The starting design was a 67-residue minibinder of three helices, lying across the loops and neighbouring strands of its target, intraflagellar transport protein 25 homolog.

Target sequence: MFLIIQPKLSERMKSTDLCLSSEGTEVILATSSDEKYPPENIIDGSSETFWTTTGMFPQEFIINFHKCVKISKLTIQCYLVRSLRIEKSLSKDPVDFEECVEKDLQYTEGALQTEEFSLPEFQATYLRFIIKSAFDHFVSVHTVMAEGLVDNI

Starting binder: QSPIERHNQKAQDFLDGLTPEQKKEYDELSRALEAVNARAAARGGFTPAEDREAQELLAAINLLPDQ

The two are predicted to dock like this:
């Protein structure tokens, strides 16, 4: 019976956020961590929680999707970040990163920075976020979101 | 409490962990950093020299607890 011909299309359905821990995504590296504000807060889907830096810049974190995904939009919610670089990798290991975003951000005291990047579609198994500089001695990253597709094939 | 208020509480906790001498140095470094940020904002961006100055100031602040 071929009533399920649609499962291929539904299995390739657009995901609103590939960066959620509920999707199997993991932060595998953060260059600093405060016990109260751990890097897992970046991918819990809440802007109410955050990871905070505790050392000198540059600071970075790496997200592992544990599968190949296709991404067309990245969003970050953060505070006091000045210079941001985002890299991607399709490697089995977190190596061979290539730039996909580099931007100097603006901030307004008392307001989260929300930066949205619509990009030509790319494949990745990893994303690397590099905070090159900041407006103060530490920053917070509240969410990272990636919109795209998960291929089951 | 808002996420920014929690962020600011973390900044206050950093200050609370400093010695009086370290707090004095923090105040000097923080004022210098604010001045660099203000100059860059007025121009609409950081020059390479301002970028280096800001990075040096941030590094100095982050090293204060290790003194």
């Amino acid at each position: 019976m071929f009533l399920i011909i649609q499962p291929k299309l539904s299995e390739r359905m657009k995901s609103t956020d590939l960066c959620l821990s509920s999707e199997g995504t993991e932060v595998i590296l953060a260059t600093s961590s405060d016990e109260k504000y751990p890097p897992e807060n970046i991918i819990d889907g809440s802007s109410e929680t955050f990871w905070t830096t505790t050392g000198m810049f540059p600071q970075e974190f790496i997200i592992n999707f544990h599968k190949c995904v296709k991404i067309s939009k990245l969003t970050i919610q953060c505070y006091l970040v000045r210079s941001l670089r985002i890299e991607k990798s399709l490697s089995k290991d977190p190596v061979d990163f290539e730039e996909c975003v580099e931007k100097d951000l603006q901030y307004t005291e008392g307001a989260l920075q929300t930066e949205e990047f619509s990009l030509p579609e790319f494949q990745a198994t990893y994303l690397r976020f590099i905070i090159k500089s900041a407006f103060d001695h530490f920053v917070s990253v509240h969410t990272v979101m990636a919109e795209g597709l998960v291929d089951n094939i | 409490q808002s996420p920014i208020e929690r962020h600011n509480q973390k900044a206050q906790d950093f200050l609370d962990g400093l010695t009086p001498e370290q707090k004095k140095e923090y105040d000097e470094l923080s004022r210098a950093l604010e001045a660099v940020n203000a100059r860059a904002a007025a121009r609409g961006g950081f020059t390479p020299a301002e970028d280096r100055e800001a990075q040096e100031l941030l590094a100095a602040i982050n090293l204060l607890p290790d003194q």

Helix 1 supplied much of the interface, with H7 lodged among target Y79, L80, F138 and V139, and R6 and K10 forming salt bridges to target E48 and D34. Helices 2 and 3 met the target loop around F135 and H137, while binder F46 and D51 engaged target R82. All structures here, and all gains, losses and ties, were computed rather than measured.

Trial 1, K10F, made the modelled interaction much stronger. This helix 1 position gave up its salt bridge to target D34, but the ring stayed against target D34, Y37 and F138 and also reached T52 and T54. Covering that patch was probably worth more than an exposed charge pair. The variant became the running best.

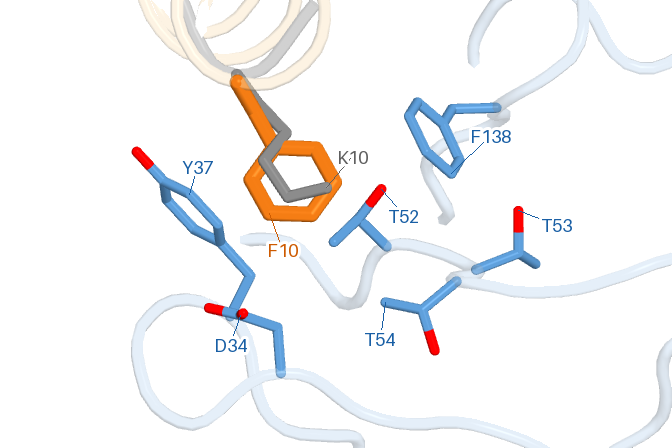
K10F beside target D34, Y37, T52, T54 and F138, with the old side chain gray, the new one orange and target residues blue. Each close-up shows one of several predicted models, with close polar atoms joined by dashes; the discussion ignores those that don't recur across predictions.

In trial 2, A11Q/Y26I weakened the modelled interaction greatly. The glutamine in helix 1 hydrogen-bonded to the backbone of target F138, but the isoleucine in helix 2 lost the tyrosine's contact with target H137, and binder Q55 lost its bond to target K132. The losses may have outweighed the gain, though neither substitution was tested alone.

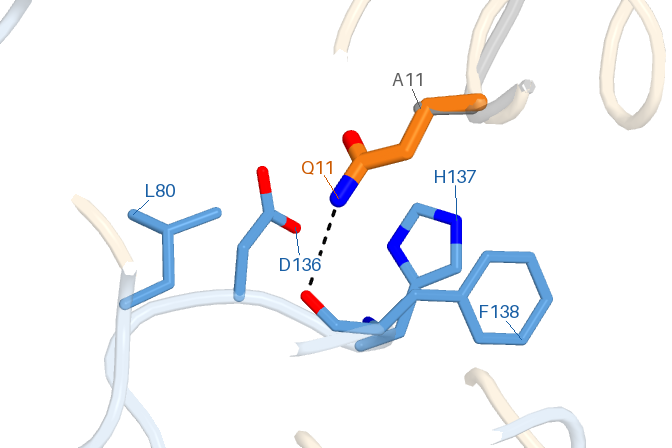
A11Q with target L80, D136, H137 and F138.

Q55R, in trial 3, left the modelled interaction about the same and was not kept. From helix 3, arginine preserved the hydrogen bond to the target K132 backbone and added contact with S133. It also brought a positive charge near target R82, perhaps cancelling any benefit.

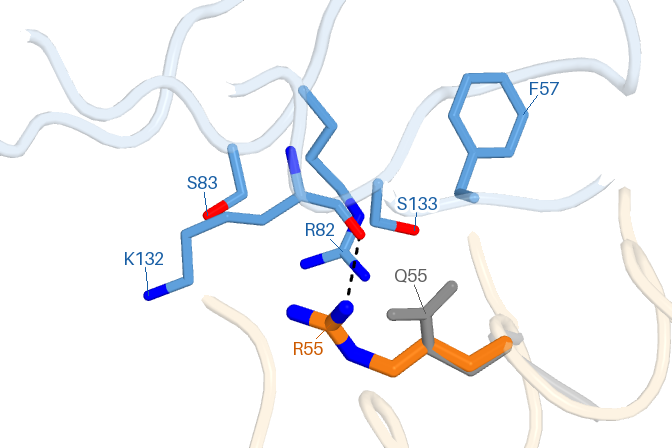
Q55R near target R82, K132 and S133.

Trial 4 introduced R6P/I61V, and the modelled interaction became much weaker. Proline still touched target F50 but lost the hydrogen bond to the target E48 backbone, while valine in helix 3 kept contact with target H137. Proline also lacks the amide hydrogen a helix relies on, which made it the likelier, though unproven, cause.

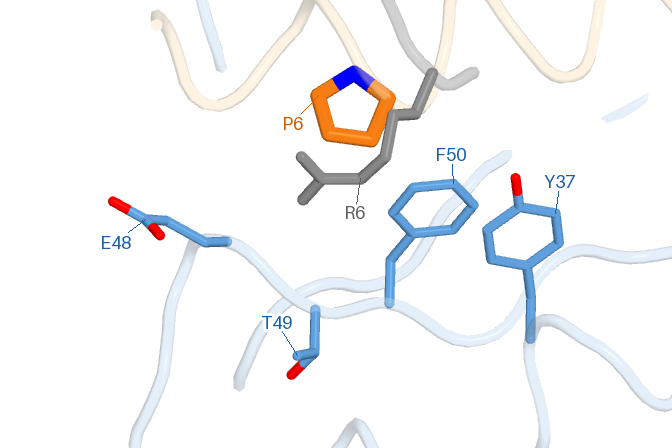
R6P alongside target Y37, E48 and F50.

With N37V/F46D in trial 5, the modelled interaction again weakened sharply. Binder N37 had bonded to the backbone of target F135, and F46, in the loop after helix 2, had rested against target R82 and F135. The variant could not be placed reliably, so its contacts were unknown, but removing both a hydrogen-bonding amide and an aromatic ring plausibly loosened this region.

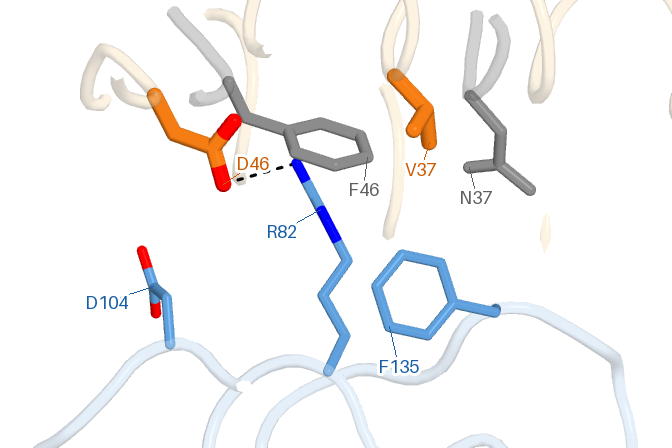
N37V and F46D with target R82, D104 and F135.

Trial 6, L33N/F46Y, gave a stronger modelled interaction. In helix 2, leucine had only grazed target F135 and D136, whereas asparagine hydrogen-bonded to the F135 backbone. Tyrosine kept the ring contacts with target R82 and F135, and helix 3 traded contacts around target M56 and F57. The new bond was an attractive explanation, but the two effects could not be separated. Both substitutions were carried forward.

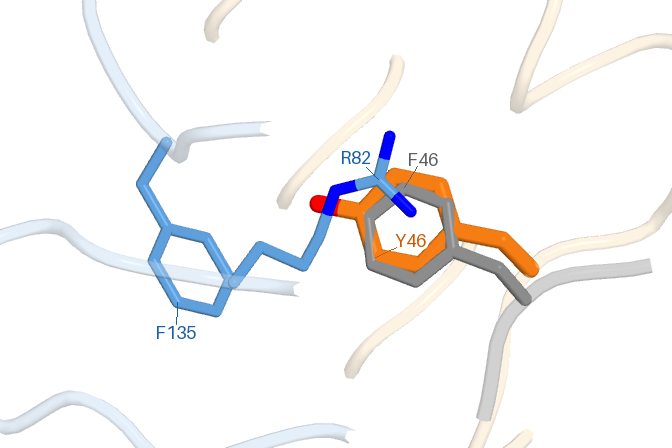
F46Y next to target R82 and F135.

In trial 7, F14M/N37M made the modelled interaction weaker. F14 in helix 1 had touched both target H137 and F138, and methionine kept only H137. At binder position 37, simple packing replaced the hydrogen bond to target F135. Either loss could have been responsible.

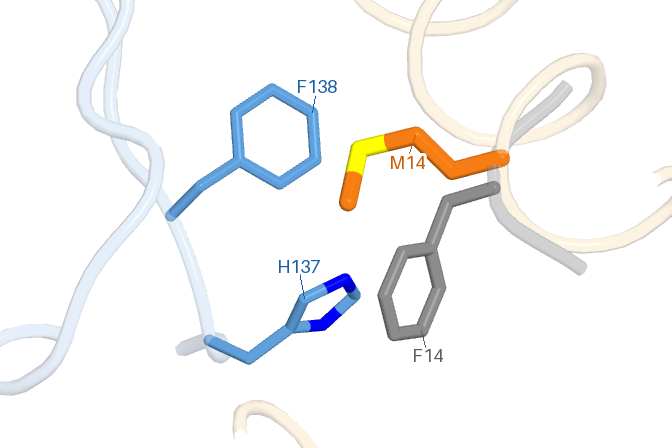
F14M with target H137 and F138.

F14I/Y46F, trial 8, also produced a weaker modelled interaction. Isoleucine made no lasting contact where the ring had met target H137 and F138, while the restored binder F46 kept the tyrosine's partners. That pointed towards position 14, without excluding a contribution from the tyrosine hydroxyl.

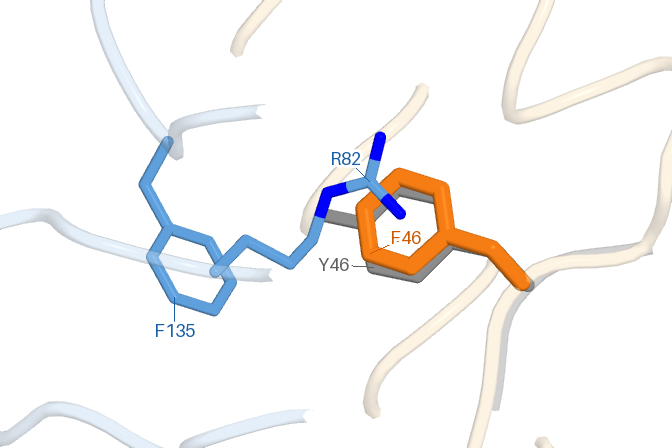
Y46F beside target R82 and F135.

Trial 9 was L15V, and the modelled interaction grew stronger. The leucine in helix 1 had made no persistent target contact, and valine merely brushed target H137. Elsewhere, binder P3 and H7 gained contact with target F50, and H7 bonded to the target F138 backbone. The benefit therefore seemed indirect, perhaps through better seating of helix 1. V15 joined the running best.

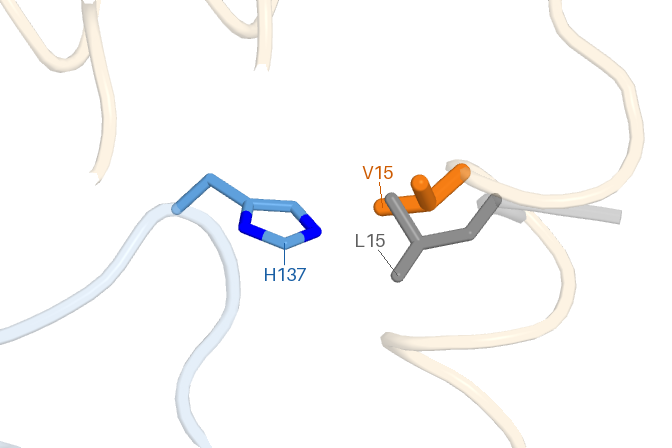
L15V and target H137.

Y26F/I61W left the modelled interaction far weaker in trial 10. Where isoleucine had touched target H137, tryptophan lay against T54, G55, M56 and F138, and the new phenylalanine met target H137 and F138. The binder shifted, with N33 and N37 now bonding to the target F57 backbone, F10 losing target F138 and F14 losing target H137. The bulky indole may have levered it out of place.

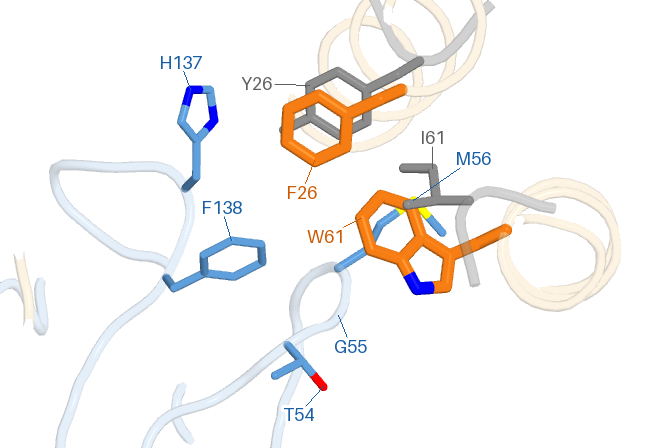
Y26F and I61W among target T54, G55, M56, H137 and F138, with the old binder laid onto the new pose.

Trial 11, A11L, made little difference to the modelled interaction. Leucine kept the main-chain hydrogen bond to target H137 and added packing against H137 and F138, but binder H7 lost its bond to target F138. The exchange appeared roughly even, and alanine stayed.

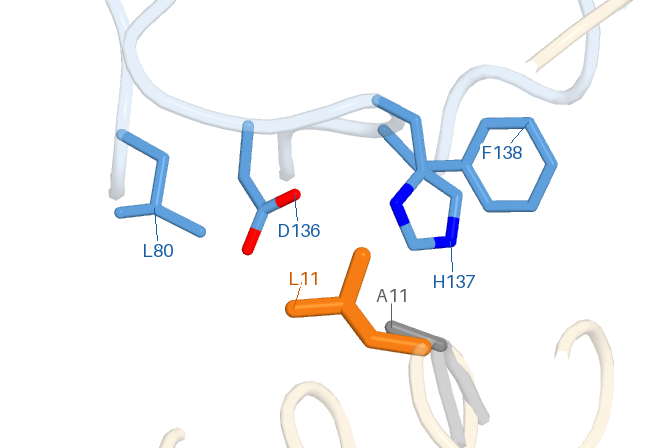
A11L near target L80, D136, H137 and F138.

In trial 12, N33H/L58A weakened the modelled interaction. Histidine touched target D136 but lost the bond to the F135 backbone. In helix 3, alanine met target H137 instead of A134 and D136. New contacts from binder N62 apparently did not compensate for the missing bond and the smaller hydrophobic surface.

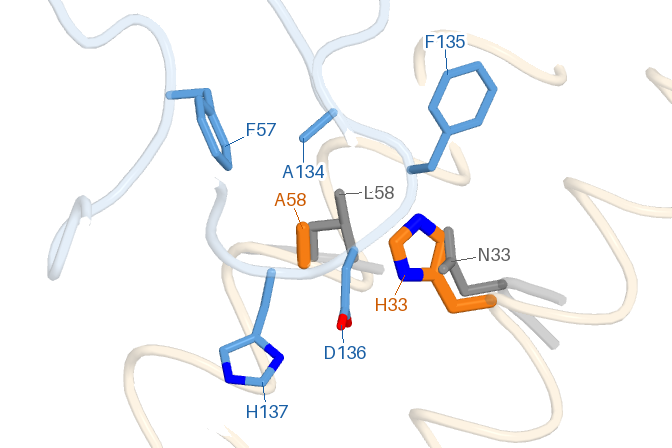
N33H and L58A with target A134, F135, D136 and H137.

After N62T in trial 13, the modelled interaction was essentially unchanged. Asparagine had touched target G55 and M56 and bonded to the H137 backbone, whereas threonine only skimmed them. Those contacts, late in helix 3, seemed to contribute little. The running best kept N62.

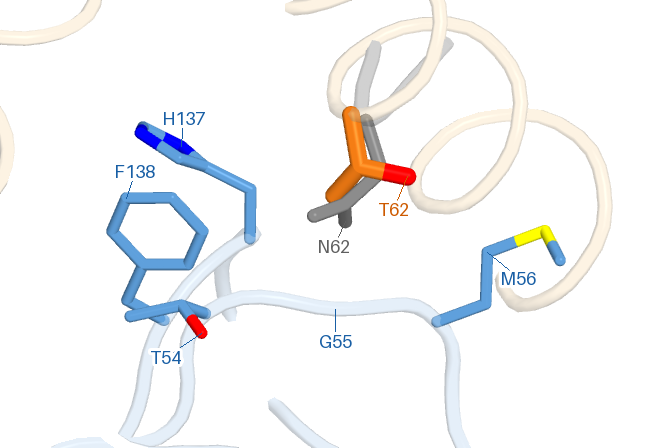
N62T beside target G55, M56, H137 and F138.

Trial 14, L58K/I61P, made the modelled interaction much weaker. Lysine bonded to the backbone of target A134, which leucine had simply rested against, and position 61 moved from target H137 to T54 and G55. Binder H7, F10 and F14 all lost interactions. A proline distorting helix 3 could explain such widespread losses, although partly burying a lysine might also have been costly.

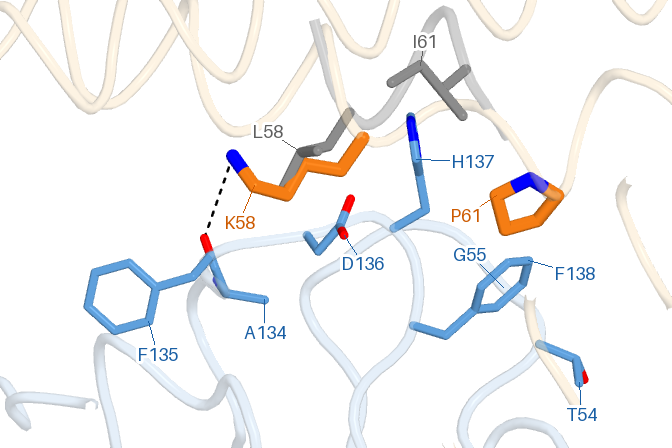
L58K and I61P with target T54, G55, A134, F135 and D136.

H7M, in trial 15, gave a weaker modelled interaction. Methionine remained against target F50, Y79, F138 and S140, but lost L80, V139 and the histidine's hydrogen bonds to F138 and S140. A flexible chain probably filled this site less well than a flat ring.

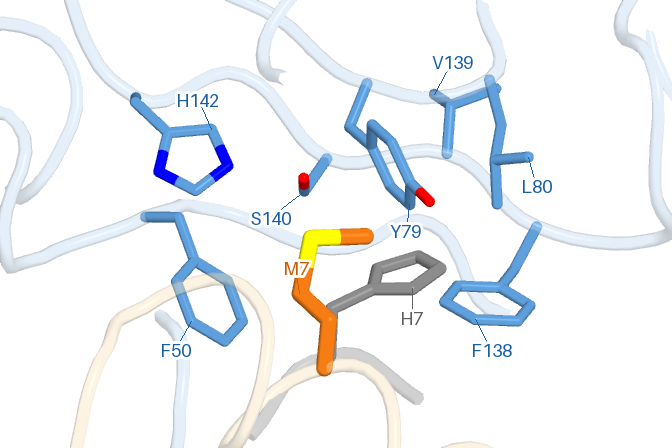
H7M among target F50, Y79, L80, F138, V139 and S140.

With N37D in trial 16, the modelled interaction weakened too. Binder positions 37 and 33 both lost their bonds to the target F135 backbone, and binder R6 lost its salt bridge to target E48. Aspartate matches asparagine in size but cannot donate a hydrogen bond, so a donor, or at least the absence of negative charge, seemed to matter here.

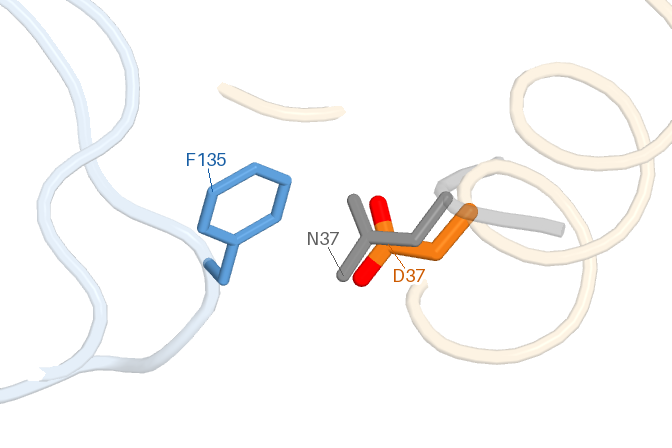
N37D next to target F135.

Trial 17, P3S/H7F, left the modelled interaction about level and was not adopted. Serine gave up the proline's contact with target H142 and bonded to the S47 backbone. Phenylalanine lost the histidine's hydrogen bonds but kept all its packing partners and added target T52. Set beside H7M, this suggested that ring shape mattered at position 7, although the serine might have masked a loss.

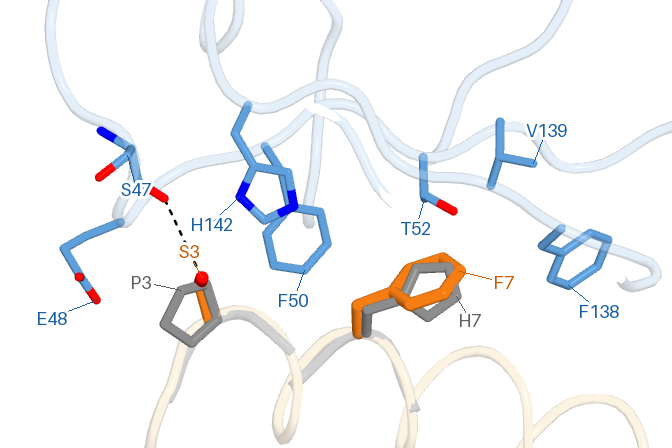
P3S and H7F with target S47, E48, F50, T52, F138 and H142.

The best design overall came from trial 9 and carried K10F/L15V/L33N/F46Y. Its modelled interaction was much stronger than that of the start, and its interface was predicted with confidence.

Final binder: QSPIERHNQFAQDFVDGLTPEQKKEYDELSRANEAVNARAAARGGYTPAEDREAQELLAAINLLPDQ

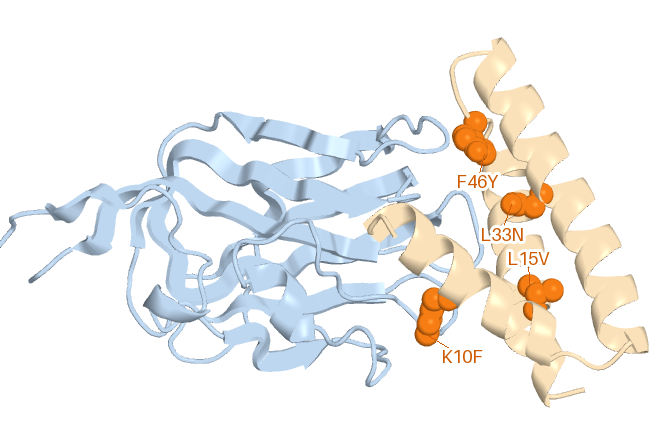
The whole final complex, with the target pale blue, the binder pale orange and side chains that differ from the start as orange spheres.

Against this target, the predictions favored rings along binder helix 1: histidine or possibly phenylalanine at position 7, phenylalanine at 10 against target Y37 and F138, and probably another at 14 against target H137 and F138. Valine was preferred to leucine at binder position 15. From helix 2 they favored neutral hydrogen-bond donors facing the target F135 backbone, with asparagine at 37 and probably at 33. The best models also kept an aromatic residue at binder position 46 and medium-sized aliphatic residues at 58 and 61, while positions 11, 55 and 62 each tolerated a substitution. The predictions argued against methionine at binder position 7 and aspartate at 37 and, on the evidence of paired substitutions only, against prolines within the helices, aspartate at 46 and a bulky ring at 61.